Q: The target is bacterial small ribosomal subunit protein bS20: MPLHGSAAKRHRQSEKRRLRNKMVKTRVRSSTRRFLEFVDEKAGEEAQNQYREVSSLLDRAVSKGVLHKNTAARKKRRLHKMLVSLR

The starting binder is a nanobody: EVQLVESGGGLVQPGGSLRLSCTASGMDFYLRAMGWYRQAPGNQRELAATISRSGSTKYADSVKGRFTISRDKNTVYLQMNSLKPEDTAVYYCHLKAVPDDGEESDYWGQGTQVTVSS

Predicted complex (target, then binder):
């Protein structure tokens, strides 16, 4: 479908947003996996630092409209429970 | 969806050996532990052996020294030596994992029959 003028601009902006959303979700996944690795290694300080990073990424994902706030809050609670049980 | 594919069961004489295997596939998740539970007729399902992501193992007292659990990535193996009639049971592969957007959950295979009889 050929795109011209404002229709072409809207298409390019939609594609940029789609790619950014995928990158945000991928970063959350990778950071969460790293957190779980630290938990399983019983690396408490590293796990706590990684939890802060995952929490920050979740907050940014909500701000960008990639995740709903309730989804992010539930994930934070689940990960925090694992962190606390590590002590 | 998580799929657990079990193999290696069967009929064996007392003193014999079997090797069970189970491969987890189907989606991305963080694997925390894999293992085997077993259920004899009339009994509750009981732990036989588990292995954590770090390689730590745990065995039921009834199988210590005879069974060896090991893991290679998403595949878990149970080497069963010196089998006794009381080891007769359905053996269920067990997976403890955390999906990307979910809580830690337990996943179960369909079970494989192990029968130890003369």
């Amino acid at each position: 479908m050929p795109l011209h003028g404002s229709a072409a601009k809207r298409h390019r902006q939609s594609e940029k947003r789609r790619l950014r959303n995928k990158m945000v979700k991928t970063r959350v996944r990778s950071s969460t996996r790293r957190f779980l690795e630290f938990v399983d290694e019983k690396a408490g300080e590293e796990a706590q630092n990684q939890y802060r990073e995952v929490s920050s990424l979740l907050d940014r994902a909500v701000s960008k409209g990639v995740l709903h706030k309730n989804t992010a809050a539930r994930k934070k609670r689940r990960l925090h429970k694992m962190l606390v049980s590590l002590r | 969806e998580v799929q657990l594919v079990e193999s290696g069961g069967g009929l064996v004489q007392p003193g014999g050996s079997l090797r069970l295997s189970c491969t987890a596939s189907g989606m991305d998740f963080y694997l925390r532990a894999m293992g085997w539970y077993r259920q004899a007729p009339g009994n509750q399902r009981e732990l036989a052996a588990t292995i954590s992501r770090s390689g730590s193992t745990k065995y039921a007292d009834s199988v210590k020294g005879r069974f060896t659990i090991s893991r290679d990535k998403n595949t878990v193996y149970l080497q069963m030596n010196s089998l006794k009639p009381e080891d007769t049971a359905v053996y269920y592969c067990h997976l403890k994992a955390v999906p990307d957007d979910g809580e830690e959950s337990d996943y179960w295979g369909q079970g494989t029959q192990v029968t130890v009889s003369s």

How does it sit?

A: Every structure and outcome here is a model's prediction, not a measurement. Numbering runs sequentially along each chain. In CDR1, Tyr30 lies against a target helix and Arg32 pairs with target Asp40. CDR2's Arg53 sits near the like-charged target Arg33. In CDR3, Val98 touches target Leu36, while Asp100 and Glu103 pair with target Arg29 and Arg78.

Q: What is the net effect of Ser54Arg in CDR2 together with Asp100Glu?

A: Ser54 has no steady contact, and Asp100 salt-bridges target Arg29. The prediction is a net gain, so both swaps stay. Arg54 forms a salt bridge with target Glu41, and Glu100 keeps the one to Arg29. The added charge pair may explain it, though neither swap is isolated.

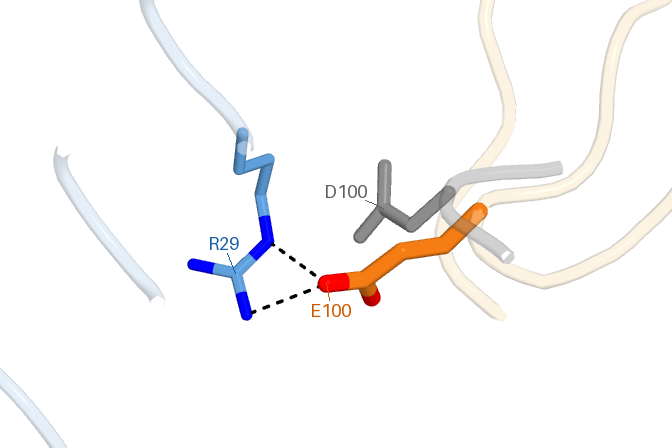
Asp100Glu beside target Arg29, with the old side chain gray, the new one orange and target residues blue. Throughout, dashed lines are the polar contacts of just the one model drawn; the description keeps to bonds found in a majority of the models.

Q: What is the expected outcome of Tyr30His?

A: Tyr30 rests on target Leu36, Glu37 and Asp40, hydrogen-bonding to Asp40 and the backbone of the other two. Binding is probably diminished, so Tyr30 stays. The mutant has no reliable placement, perhaps because the shorter histidine cannot span those partners.

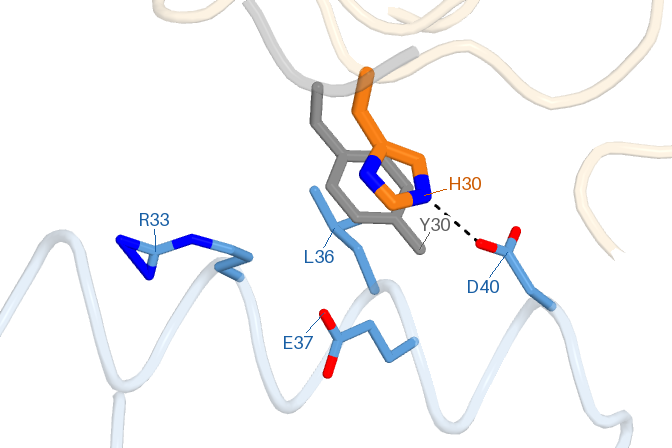
Tyr30His with target Arg33, Leu36, Glu37 and Asp40.

Q: Glu103 lies against target Arg78. Would Glu103Arg hurt binding?

A: No, it is predicted to help, and it is carried forward. Arg103 rests on Arg78 despite their like charges, and binder Asp101 gains a salt bridge to Arg78. Removing one acid may let its neighbor make a better pairing.

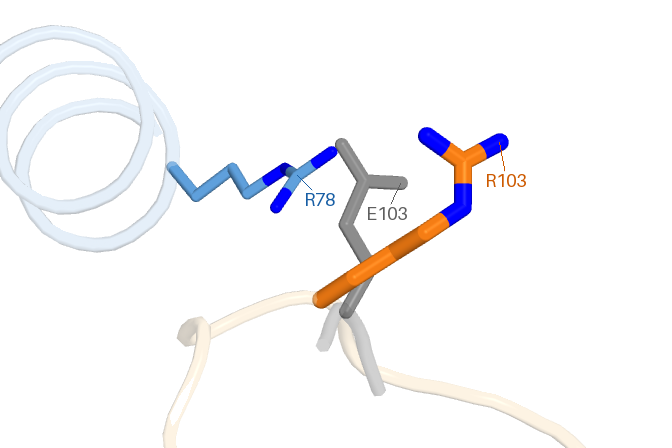
Glu103Arg beside target Arg78.

Q: CDR1's Asp28 salt-bridges target Arg29. Would Asp28Asn help or hurt?

A: Neither, really, in the prediction, so Asp28 stays. Asn28 still touches Arg29, and binder Glu100 gains contact with it, which may offset the lost charge pair.

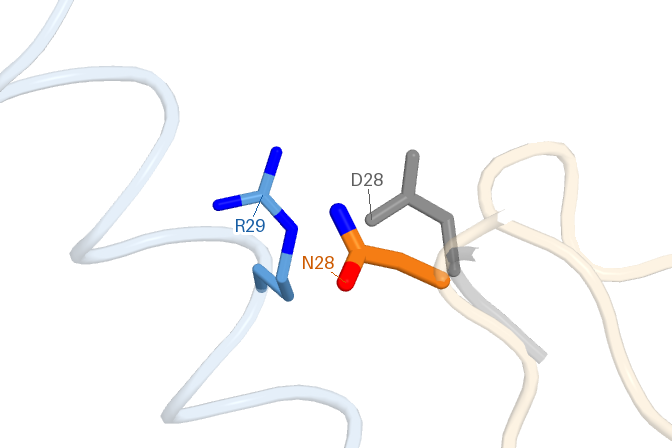
Asp28Asn beside target Arg29.

Q: Is binding preserved with Arg32Lys, Arg54Asn and Val98Thr together?

A: Arg32 pairs with target Asp40, Arg54 touches Glu41, and Val98 contacts Leu36 and Met82. Predicted binding falls sharply, and the mutant is dropped. The model cannot place it with confidence. Altered charge contacts or a polar threonine against hydrophobic residues could each be responsible.

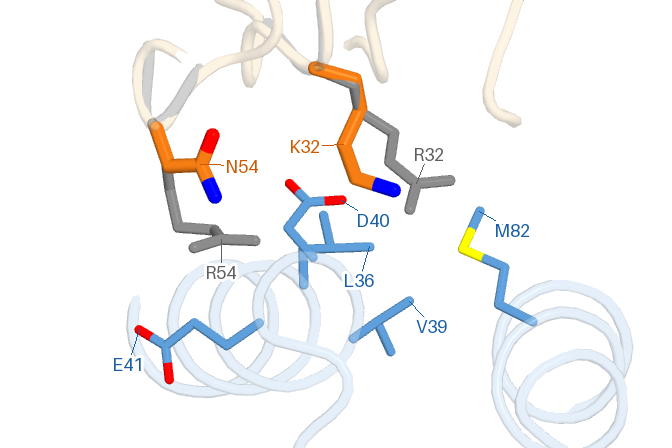
Arg54Asn and Arg32Lys laid onto the earlier pose, with target Leu36, Val39, Asp40, Glu41 and Met82.

Q: What is the net effect of Arg32Ile alone, at that salt bridge to target Asp40?

A: A large predicted loss, so Arg32 stays. No dependable pose emerges. Isoleucine has neither the charge nor the reach of arginine, which suggests the pairing with Asp40 matters.

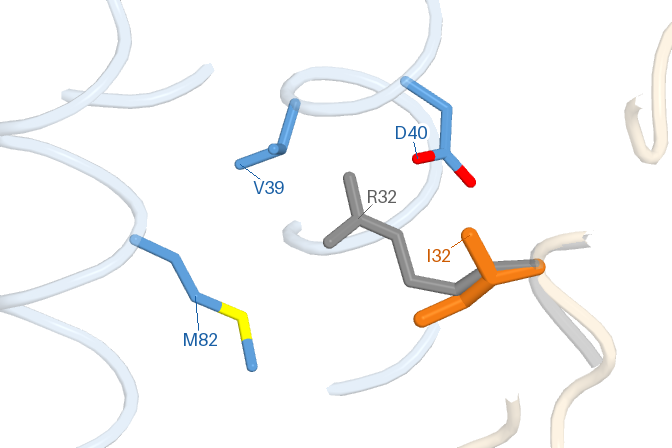
Arg32Ile laid onto the earlier pose, with target Val39, Asp40 and Met82.

Q: What is expected from Arg53Asn, Asp101Leu and Arg103Leu together?

A: Arg53 is near target Arg33. Asp101 holds target Arg78 by a salt bridge and a backbone hydrogen bond, and Arg103 leans on it too. Binding is probably much diminished, and none is kept. The placement becomes uncertain. Losing the polar grip on Arg78 may outweigh any relief of repulsion, but the swaps cannot be separated.

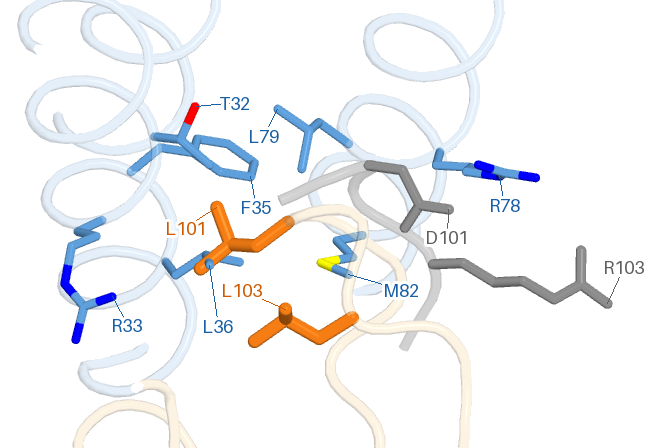
Asp101Leu and Arg103Leu laid onto the earlier pose, with target Thr32, Arg33, Phe35, Leu36, Arg78, Leu79 and Met82.

Q: Tyr30 covers target Arg33, Leu36, Glu37 and Asp40. Would Tyr30Arg hurt?

A: Yes, it is predicted to hurt badly, and it is discarded. The mutant finds no convincing pose. Although acids are nearby, a flexible, charged chain seems a poor substitute for a flat ring tipped with a hydroxyl.

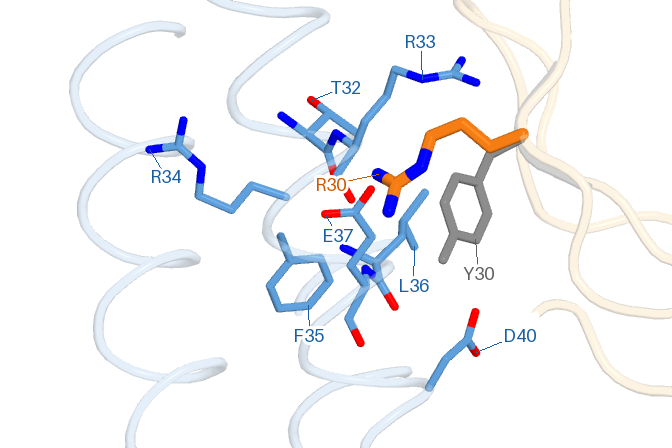
Tyr30Arg laid onto the earlier pose, with target Thr32 through Glu37 and Asp40.

Q: Glu100 makes a backbone hydrogen bond to target Lys75. Would Glu100Thr help or hurt?

A: Hurt, heavily, by the prediction, so Glu100 stays. No trustworthy pose remains. Threonine removes an acid near target Arg29, and its branching may also disturb the loop's backbone.

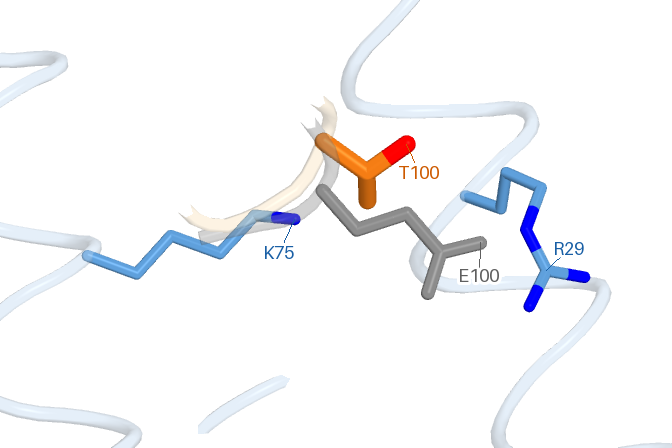
Glu100Thr with target Arg29 and Lys75.

Q: CDR1's Phe29 only grazes target Arg33. Is binding preserved with Phe29Leu?

A: Preserved and improved, the model predicts, making this the best design so far. Leu29 also just brushes Arg33, so the contacts do not explain the gain.

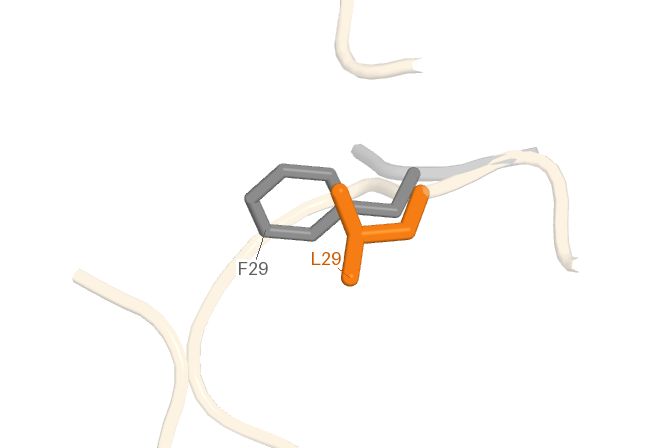
Phe29Leu, with no target residue close enough to be drawn.

Q: What is the net effect of Gly102Ala in CDR3?

A: Gly102 makes only glancing contact with target Arg78, Leu79 and Met82. The prediction is a large net loss, so glycine stays. The mutant cannot be placed reliably. A methyl group may restrict the loop while adding little contact, though that is conjecture.

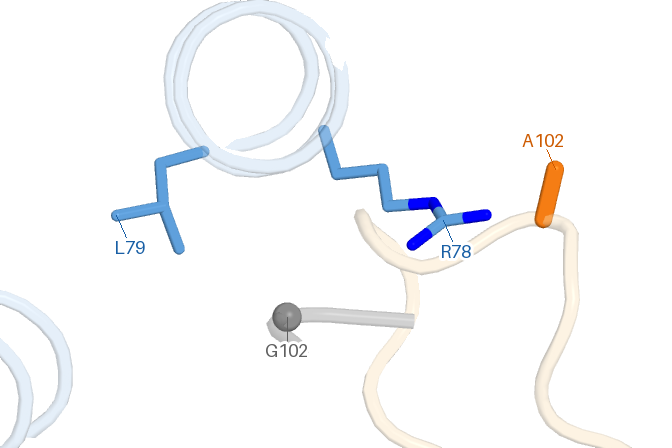
Gly102Ala laid onto the earlier pose, with target Arg78 and Leu79.

Q: What is the expected outcome of Tyr30Phe with Asp101Tyr?

A: Tyr30 hydrogen-bonds to target Leu36, Glu37 and Asp40, while Asp101 grips target Arg78. Binding is probably diminished, and neither swap is kept. Phe30 retains the packing without the hydrogen bonds. Tyr101 gives up Arg78 for target Leu67, Thr71 and Lys75, and binder Val98 loses target Met82. Either set of lost polar contacts could be the cause.

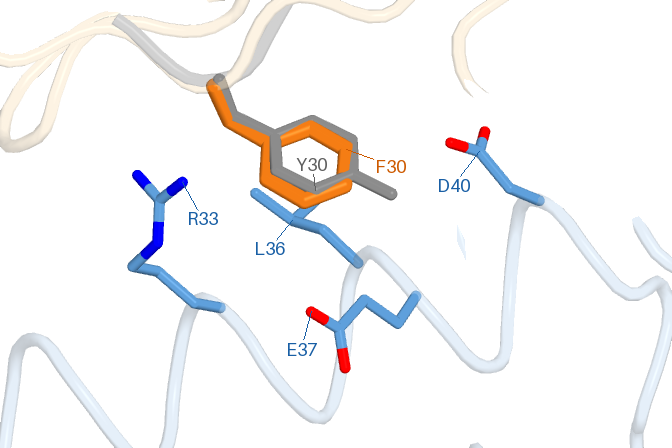
Tyr30Phe with target Arg33, Leu36, Glu37 and Asp40.

Q: Would Leu29Phe, Leu31Ile and Gly102Tyr together hurt?

A: Leu29 skims target Arg33, Leu31 has no steady contact, and Gly102 brushes target Arg78, Leu79 and Met82. The combination should actually help predicted binding, and all three are carried forward.

Tyr102 lies against target Thr32, Lys75, Arg78 and Leu79, and hydrogen-bonds to Thr32. The restored Phe29 now contacts target Arg29, Thr32, Arg33 and Leu36, with a backbone hydrogen bond to Arg33. Ile31 still lacks a partner. Binder Asp28 trades a salt bridge to Arg33 for a backbone hydrogen bond to Arg29. The rings plausibly bury more surface, which alanine at 102 could not offer, but no swap earns the credit alone.

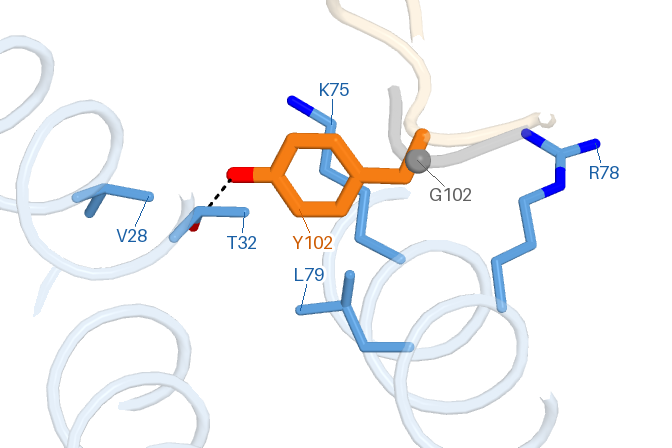
Gly102Tyr with target Val28, Thr32, Lys75, Arg78 and Leu79.

Q: With Phe29 settled against target Arg29, Thr32, Arg33 and Leu36, would Phe29Trp help or hurt?

A: Neither, as modelled, so Phe29 stays. Trp29 keeps those partners except Arg33. Binder Asp28 loses its bonds to target Arg29, and binder Glu104 replaces Val98 against target Met82. The larger ring seems to rearrange contacts without improving them overall.

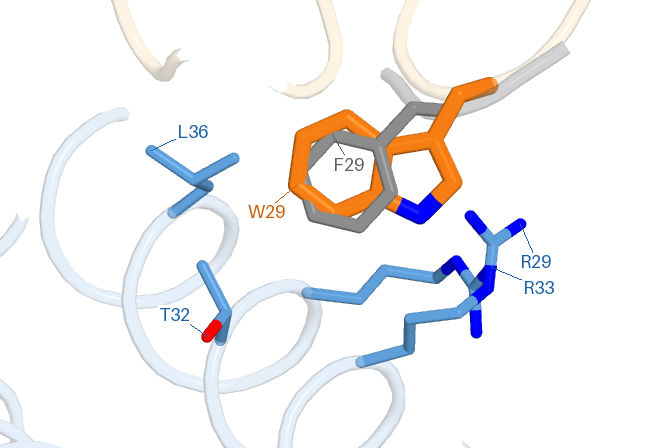
Phe29Trp with target Arg29, Thr32, Arg33 and Leu36.

Q: Is binding preserved with Phe29Val, on that same patch?

A: No, predicted binding is reduced, and the swap is dropped. Val29 scarcely reaches target Arg33, and binder Asp28 loses its backbone hydrogen bond to target Arg29. Valine is probably too short for the patch. Leucine's earlier gain came before the ring made these contacts, so the preference seems to depend on the surrounding design.

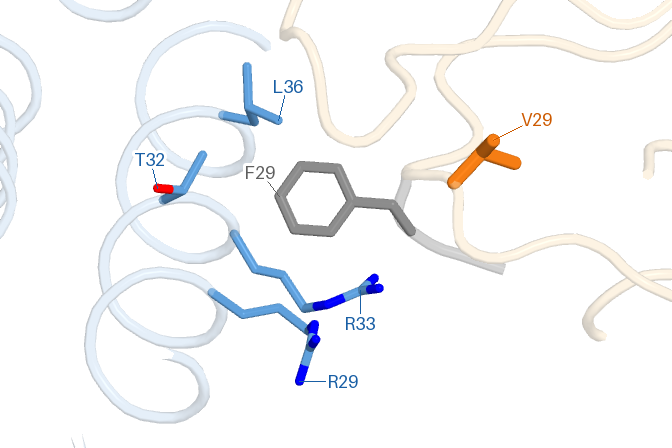
Phe29Val with target Arg29, Thr32, Arg33 and Leu36.

Q: What is the net effect of Tyr30Gly, at the ring spanning target Arg33, Leu36, Glu37 and Asp40?

A: A large predicted loss, so tyrosine remains. Gly30 holds no steady contact, and binder Phe29 loses target Leu36. Binder Arg32 and Arg54 gain packing against target Asp40 and Glu37, apparently too little to replace the ring and its hydrogen bonds.

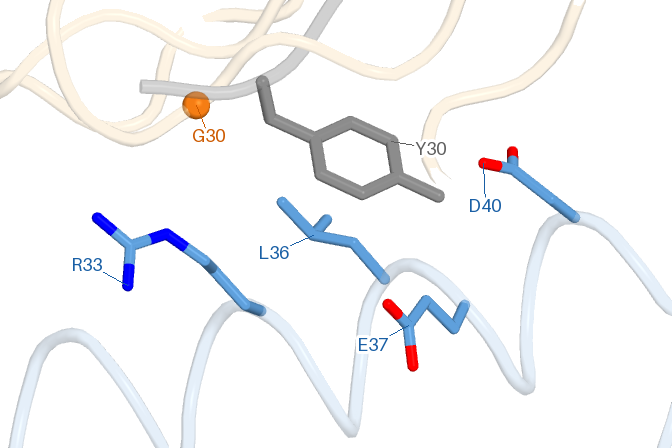
Tyr30Gly with target Arg33, Leu36, Glu37 and Asp40.

Q: Which design is best overall?

A: The one carrying Leu31Ile, Ser54Arg, Asp100Glu, Gly102Tyr and Glu103Arg. It is predicted to bind far better than the start, with a confidently modelled interface: EVQLVESGGGLVQPGGSLRLSCTASGMDFYIRAMGWYRQAPGNQRELAATISRRGSTKYADSVKGRFTISRDKNTVYLQMNSLKPEDTAVYYCHLKAVPEDYRESDYWGQGTQVTVSS

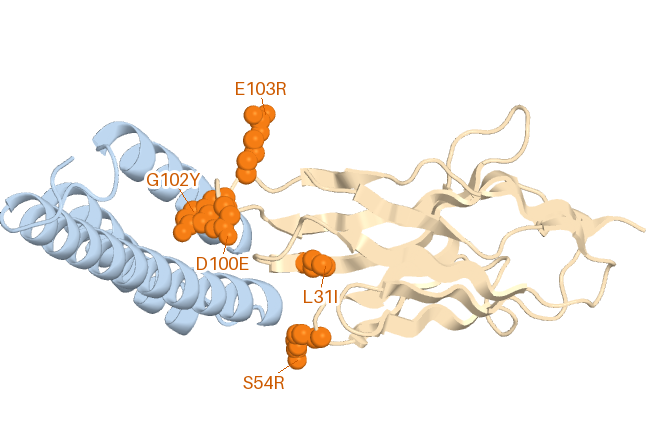
The whole final complex, with the target pale blue, the binder pale orange and side chains that differ from the start as orange spheres.

Q: What does this target want from a binder?

A: The predictions favor aromatic rings against its helices, flanked by complementary charges. Binder position 30 wants tyrosine, for packing and hydrogen bonds around target Leu36, Glu37 and Asp40. In the final setting, position 29 suits phenylalanine or tryptophan, Tyr102 reaches target Thr32 and Leu79, and Val98 covers target Leu36 and Met82.

Binder Arg32, Arg53 and Arg54 meet target Asp40, Glu37 and Glu41, with the clearest evidence for Arg32. Acids at binder positions 100 and 101 meet target Arg29 and Arg78, while the charge at 28 appears dispensable. Position 103 prefers arginine to glutamate, so nearby charge alone is an unreliable guide.

The predictions argue against replacing Tyr30, putting isoleucine at 32, threonine at 100 or alanine at 102, and shrinking the engaged Phe29 to valine. Removing the acid at 101 also looks risky, though it appears only alongside other swaps.